# A nanobody against a PhoP family regulator

The starting design was a 121-residue nanobody, modelled with its three CDR loops and part of its framework against a bacterial PhoP family transcriptional regulator, possibly a single domain of it.

Target sequence: MSLSPTEFTLLRYFVINAGTVLSKPKILDHVWRYDFGGDVNVVESYVSYLRRKIDTGEKRLLHTLRGVGYVLREPR

Starting nanobody: EVQLVESGGGLVQPGGSLRLSCAASGSTSSALFMAWYRQAPGKGRELVAGILSTGFTFYADSVKGRFTISRDNAKNTLYLQMNSLRPEDTAVYYCAFLVFDPYSDSNYIYWGQGTLVTVSS

Predicted structure:
Amino acid sequence: MSLSPTEFTLLRYFVINAGTVLSKPKILDHVWRYDFGGDVNVVESYVSYLRRKIDTGEKRLLHTLRGVGYVLREPR
Amino acid sequence: EVQLVESGGGLVQPGGSLRLSCAASGSTSSALFMAWYRQAPGKGRELVAGILSTGFTFYADSVKGRFTISRDNAKNTLYLQMNSLRPEDTAVYYCAFLVFDPYSDSNYIYWGQGTLVTVSS
Repeated sequence: MSLSPTEFTLLRYFVINAGTVLSKPKILDHVWRYDFGGDVNVVESYVSYLRRKIDTGEKRLLHTLRGVGYVLREPR
Repeated sequence: EVQLVESGGGLVQPGGSLRLSCAASGSTSSALFMAWYRQAPGKGRELVAGILSTGFTFYADSVKGRFTISRDNAKNTLYLQMNSLRPEDTAVYYCAFLVFDPYSDSNYIYWGQGTLVTVSS
């Protein structure tokens, strides 16, 4: 299973910021340039696509903090 | 502390193959992410291939289908098998480990010294 170019860019951004909670607007600005014209809902969709590919087992790396954003980290 | 030592670089003709190794010492059991990066002359360092602690592997589009990343946990070694090499693959290749330290609650990235791969006829 492979990542699309957007999914690759998204995962790269999470890895660089591992352990740091990233807000949806921050992710949008970094992964989708300002001329994209979309909203934060695209971030939710691509986080879901990425999660389906990288978190297929019992060990989960991509976590949602409701109302705050997302973080890539080892489970506690 | 984690120390990384790359090896396996060299001069190879187009279409050839090389296998890079990255021997890790120290505590790597908490490695979230292990990867190969490369830096061609005059360019920035770019992610080539990575493997997550879950075993999920991923590749830059430019190397997909030609390169394979793998890890031998018993030998604590990260590998990059590079097939069908092209002149544009010429670069210094670096391994990187992103390791979580529970005492500081922080992630630290460790880099190797780099190994040169030259693809030329």

Every structure here was computed, and effects on binding were judged from those models rather than measured. Numbering runs sequentially along each chain, without an antibody scheme.

In CDR1, Leu32 lay against target Leu61, Leu72, Arg73 and Glu74, and Phe33 against Val15. From CDR2, Leu52, Thr54, Phe56 and Phe58 covered a largely hydrophobic surface including target Leu3, Phe8, Leu11, Ile54 and Leu61, while Ser53 hydrogen-bonded to Glu74. Framework Leu47 met target Phe8 and Arg12. In CDR3, Asp105 paired with target Arg76, and Asn107 bonded to the backbone of Ala18.

Each mutant was built on, and compared with, the best design so far, called the template.

## Leu98Val+Val99Ile

The predicted outcome of Leu98Val+Val99Ile was a large gain in binding. In CDR3, position 98 only grazed target Val15 and Ala18 before and after, position 99 made no lasting contact, and binder Asn107 lost its hydrogen bond to Ala18. These contacts did not explain the gain, and neither replacement could be credited alone. This mutant became the template.

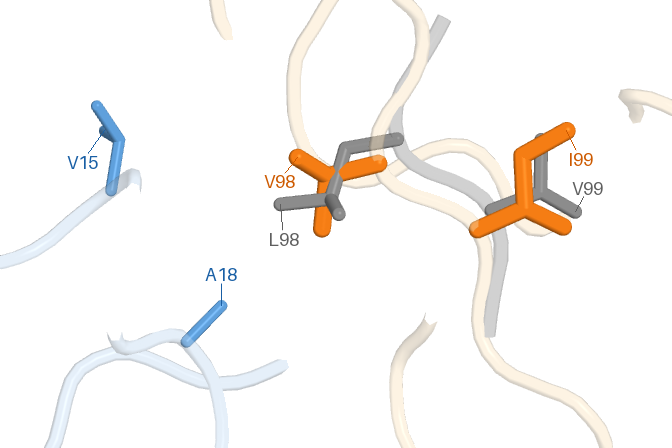
Leu98Val+Val99Ile near target Val15 and Ala18, with old side chains gray, new ones orange and target residues blue. Dashes in these pictures mark polar contacts in a single prediction; a bond that most other predictions lack is treated as absent in the text.

## Thr54Ser

Consider Thr54Ser, which worsened predicted binding sharply. In CDR2, threonine had rested against target Lys59 and Leu61, whereas serine merely brushed them and Ile54. Serine keeps the hydroxyl but lacks the methyl group, so that small piece of nonpolar packing probably mattered. Threonine stayed.

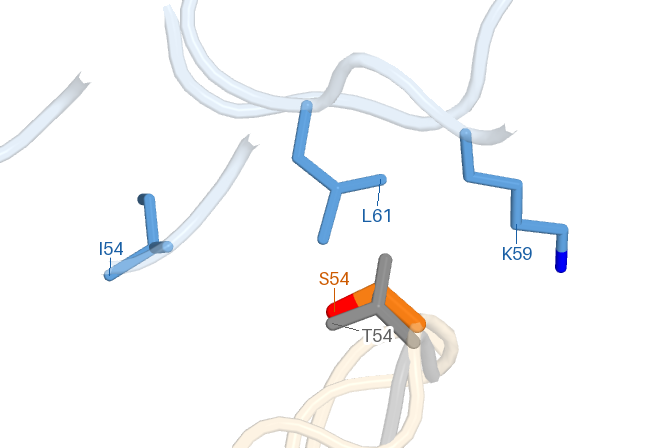
Thr54Ser with target Ile54, Lys59 and Leu61.

## Ala31Leu

Judged against the template, Ala31Leu conferred greatly diminished binding in the prediction. This CDR1 alanine had only skimmed target Glu74, and the mutant could not be placed reliably on the target. Leucine may have disturbed the loop, but no contacts were available to show it. Alanine was kept.

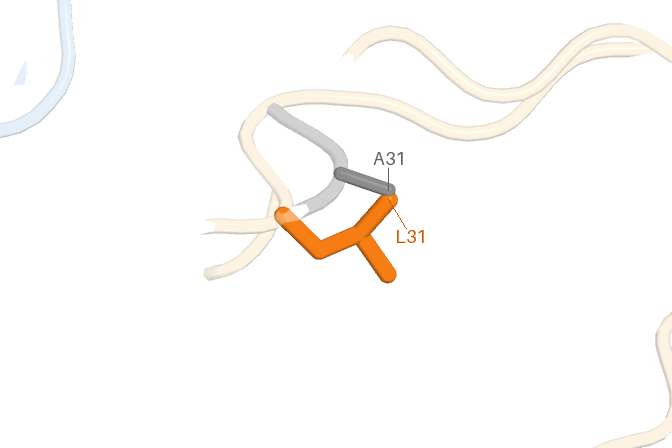
Ala31Leu, with no target residue close enough to be drawn.

## Ser53Glu+Thr57Ser

Ser53Glu+Thr57Ser was predicted to disfavor complex formation strongly. In the template, Ser53 hydrogen-bonded to both target Lys59 and Glu74, while Thr57, also in CDR2, just reached Met1. The mutant had no trustworthy binding mode. A carboxylate beside Glu74 could have been repelled, although the two replacements were not separated here. Both were dropped.

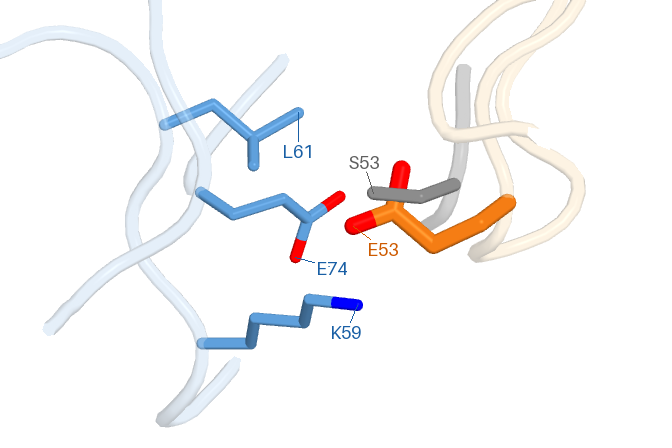
Ser53Glu, laid onto the earlier design's pose, with target Lys59, Leu61 and Glu74.

## Phe33Ala

The computed consequence of Phe33Ala was strengthened binding. Removing the CDR1 ring left only a light touch on target Val15, but binder Ile109 now settled against target Ile16. Perhaps the smaller side chain let CDR3 sit more closely. This mutant became the template.

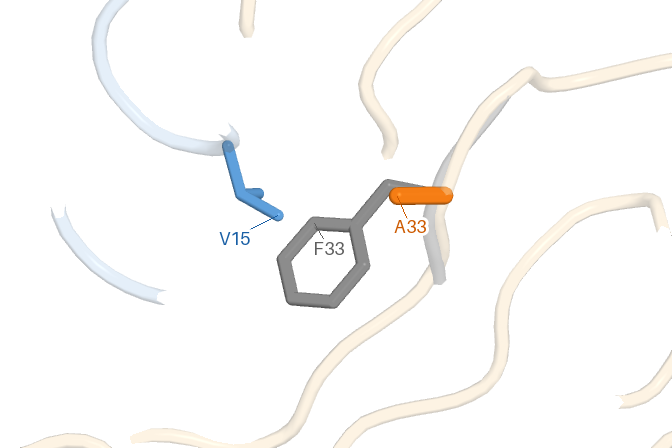
Phe33Ala beside target Val15.

## Asn107Tyr+Ile109His

The outcome of Asn107Tyr+Ile109His was a gain in modelled binding. Asn107 had contacted only target Ala18, whereas tyrosine spread over Ala18, Gly19 and Arg73 and hydrogen-bonded to the Glu74 backbone. His109 kept isoleucine's contact with target Ile16 and added a bond to its backbone.

Elsewhere, binder Ala33 closed onto Val15 and Leu52 reached Leu11. Rings bearing polar groups can both cover a surface and bond to exposed backbone, which plausibly suited this site. The two CDR3 replacements entered the template together.

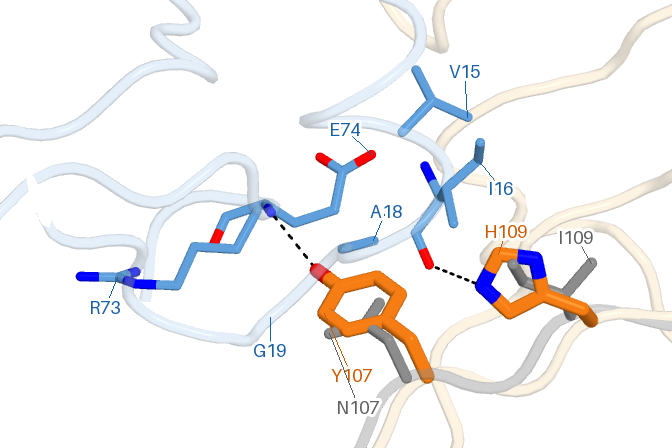
Asn107Tyr+Ile109His with target Val15, Ile16, Ala18, Gly19, Arg73 and Glu74.

## Phe100Met

Now consider Phe100Met, which left predicted binding about where it was. This CDR3 phenylalanine had no persistent target contact, and methionine only grazed Arg73, so apparently little was at stake. The template was unchanged.

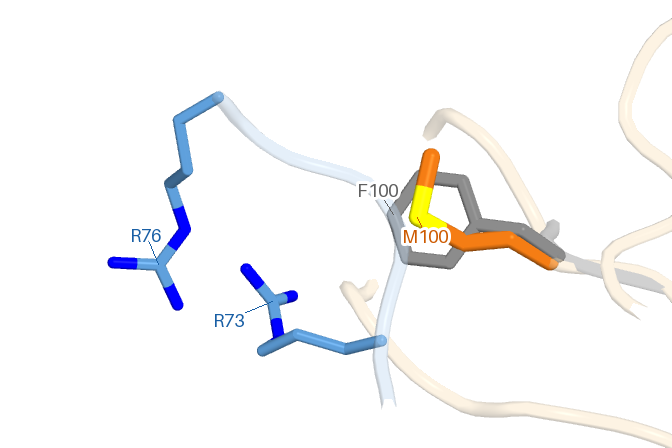
Phe100Met near target Arg73 and Arg76.

## Leu32Arg+Ala33Val

Against the template, Leu32Arg+Ala33Val conferred much weaker computed binding. Arg32 formed a salt bridge with target Glu74 but gave up leucine's contacts with Leu61, Leu72 and Arg73. Val33 met Val15, as alanine had. Binder Leu52 also lost Leu11, and Ser53 and Thr54 both lost Lys59. The new charge pair seemed a poor exchange for that packing, though valine may have contributed. Neither was retained.

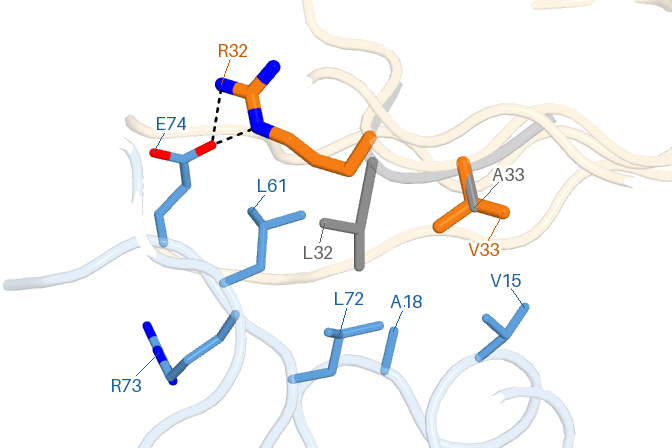
Leu32Arg+Ala33Val with target Val15, Ala18, Leu61, Leu72, Arg73 and Glu74.

## Phe56Met+Tyr107Lys

Phe56Met+Tyr107Lys strongly disfavored complex formation in the models. Met56 kept target Leu3 and Ile54 but traded Lys53 for Met1. Lys107 bonded to target Thr20 and the Ala18 backbone, abandoning tyrosine's packing and its bond to Glu74. Binder Phe100 picked up Gly19, Arg73 and Glu74, while Leu52 lost Leu11. Exchanging either ring for a flexible chain could have been costly, and both rings stayed.

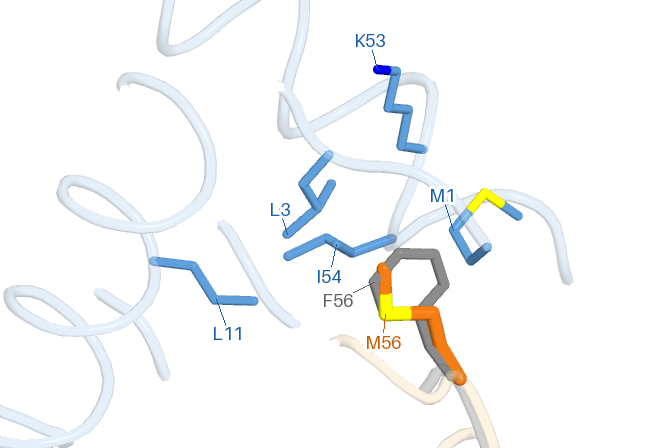
Phe56Met with target Met1, Leu3, Leu11, Lys53 and Ile54.

## Leu52Gln+Ser53Asp

The predicted consequence of Leu52Gln+Ser53Asp was severely weakened binding. Leu52 had nestled among target Leu11, Ile54 and Leu61, and Ser53 had linked Lys59 and Glu74. The mutant found no dependable position on the target. An amide in a hydrophobic patch, or again an acid beside Glu74, might have been responsible. The pair was discarded.

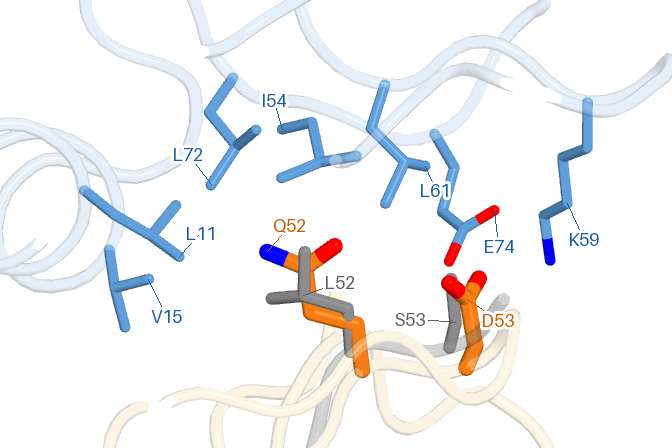
Leu52Gln+Ser53Asp, laid onto the earlier design's pose, with target Leu11, Val15, Ile54, Lys59, Leu61, Leu72 and Glu74.

## Thr54Glu+Phe58Tyr

The outcome of Thr54Glu+Phe58Tyr was a loss of predicted binding. Glu54 stayed against target Lys59, without a salt bridge, and left Leu61, while binder Ser53 lost its bond to Lys59. Tyr58 kept phenylalanine's contacts with target Leu3, Phe8 and Leu11. Losing Leu61 echoed Thr54Ser, although a cost from tyrosine's hydroxyl could not be excluded. The template stood.

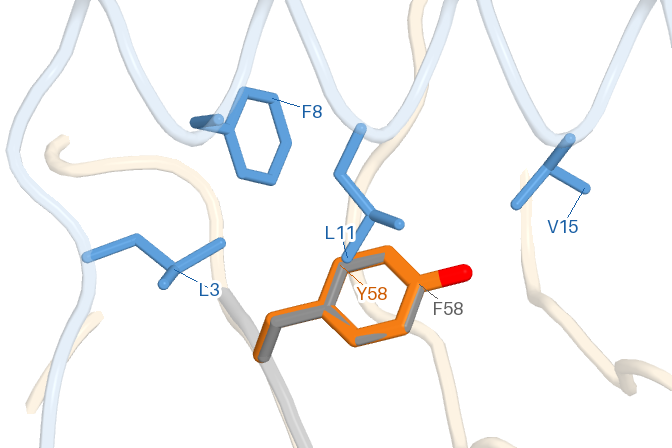
Phe58Tyr with target Leu3, Phe8, Leu11 and Val15.

## Leu32Pro+Ala33Ile

Take Leu32Pro+Ala33Ile, which worsened modelled binding greatly. Of leucine's partners, proline held only target Glu74. Ile33 kept Val15 and added Leu72, but binder Leu52 again lost Leu11. As with Leu32Arg+Ala33Val, the loss could have come from removing leucine, enlarging position 33, or both. Neither replacement went forward.

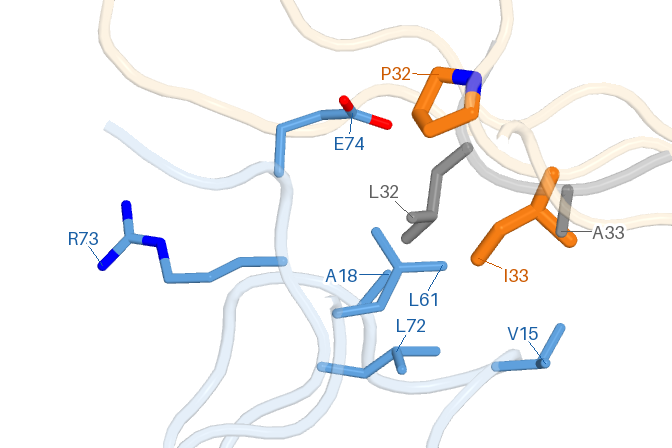
Leu32Pro+Ala33Ile with target Val15, Ala18, Leu61, Leu72, Arg73 and Glu74.

## Phe58Ser

Judged against the template, Phe58Ser conferred no real change in predicted binding. Serine still reached target Leu3 and Phe8, though no longer Leu11. The ring thus seemed dispensable despite its hydrophobic surroundings, perhaps because binder Leu52 also covered Leu11. Phenylalanine remained.

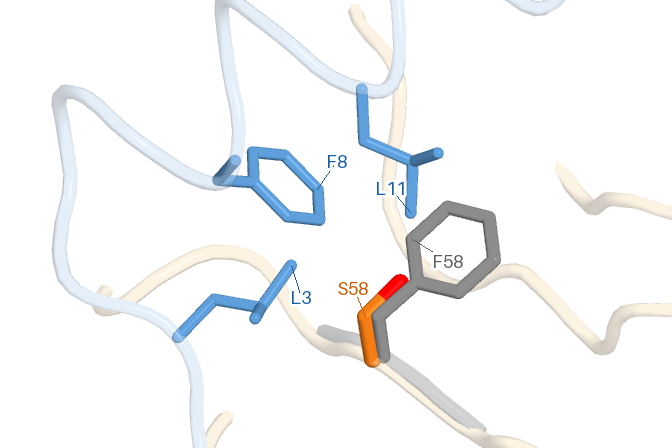
Phe58Ser with target Leu3, Phe8 and Leu11.

## Thr57Ser+Phe100Ile

Thr57Ser+Phe100Ile likely left complex formation unaffected, according to the models. Position 57 skimmed target Met1 either way, and neither residue at 100 held a contact. This tolerance pointed to Ser53Glu as the probable cause of the earlier loss with Ser53Glu+Thr57Ser. The template was kept.

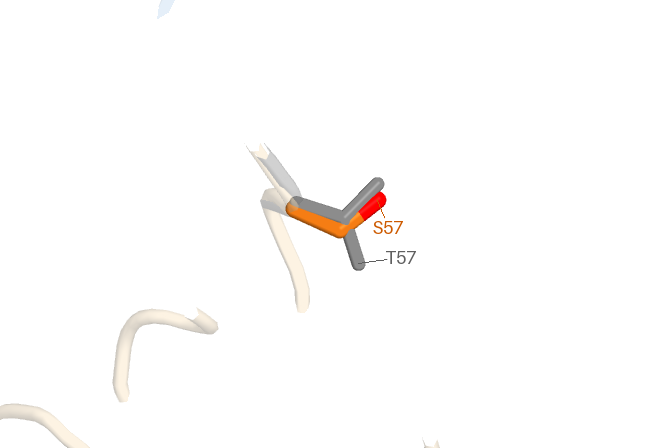
Thr57Ser, with no target residue near enough to be drawn.

## Asp105Ile

The computed consequence of Asp105Ile was essentially preserved binding. The CDR3 salt bridge to target Arg76 vanished, and isoleucine found no stable partner. Arg76 ended the target chain, where a charge pair exposed to water may have been worth little. Aspartate stayed.

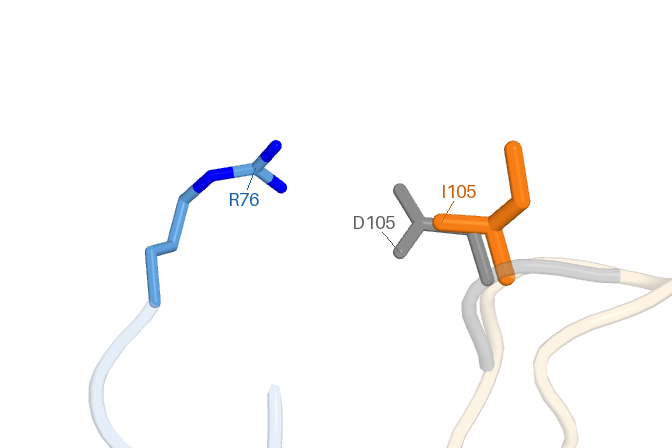
Asp105Ile near target Arg76.

## Tyr107Met

The predicted outcome of Tyr107Met was a loss of binding. Methionine kept target Ala18 and Gly19 but lost Arg73 and the hydrogen bond to the Glu74 backbone. This single replacement suggested that tyrosine's ring and hydroxyl offered something a flexible nonpolar chain could not. Tyrosine was retained.

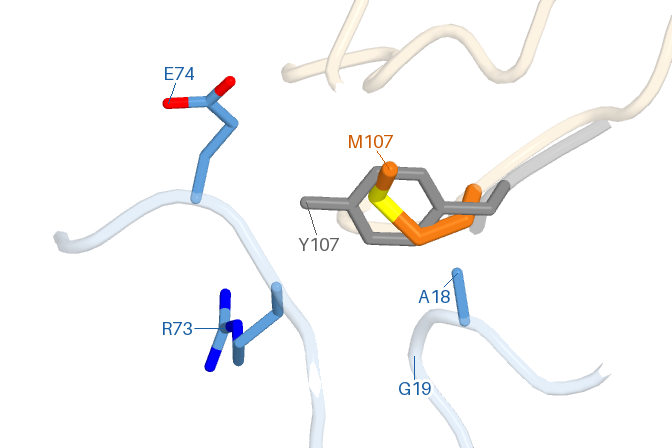
Tyr107Met with target Ala18, Gly19, Arg73 and Glu74.

## Tyr59Leu

Consider Tyr59Leu, which tended to leave modelled binding alone. Both side chains at this CDR2 position only brushed target Phe8, consistent with a peripheral role. The template was unchanged.

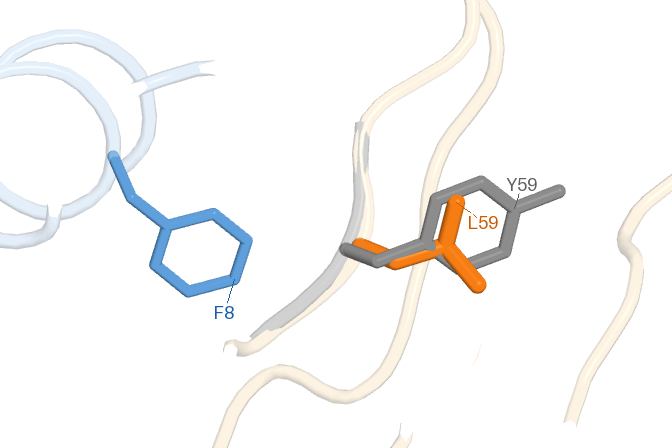
Tyr59Leu near target Phe8.

## The resulting design

The best design overall carried Phe33Ala+Leu98Val+Val99Ile+Asn107Tyr+Ile109His and was predicted to bind far better than the start. In its confidently modelled interface, framework Ala60 also met target Phe8, and Lys64 bonded to the Leu3 backbone.

Final nanobody: EVQLVESGGGLVQPGGSLRLSCAASGSTSSALAMAWYRQAPGKGRELVAGILSTGFTFYADSVKGRFTISRDNAKNTLYLQMNSLRPEDTAVYYCAFVIFDPYSDSYYHYWGQGTLVTVSS

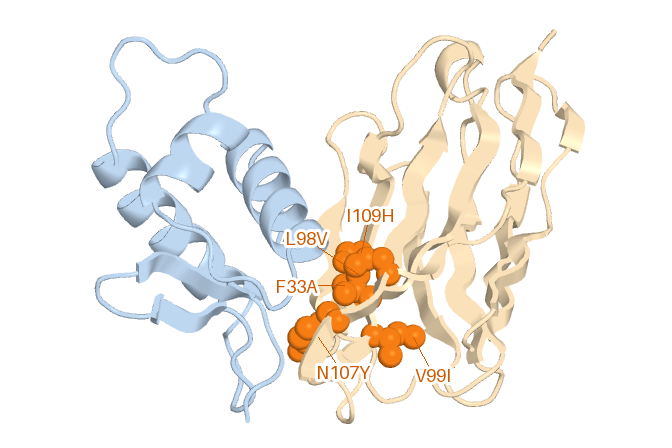
The whole final complex, with the target pale blue, the binder pale orange and side chains that differ from the start as orange spheres.

## What this target wants from a binder

The predictions favored nonpolar packing around target Leu61 and its neighbors, supplied by binder Leu32, Leu52 and Phe56, though these were tested only in paired replacements. They favored threonine at binder position 54, a small neutral hydrogen-bonding serine at 53, and alanines at 31 and 33. In CDR3, they favored Tyr107 and His109, which combined packing with bonds to the target backbone, along with the unexplained Val98 and Ile99 pair.

Binder positions 57, 58, 59, 100 and 105 tolerated change, even the loss of a ring or a salt bridge. The predictions argued against bulk at 31 or 33, acids at 53, trimming Thr54, swapping Tyr107 for a flexible chain, and giving up hydrophobic packing for a charge pair.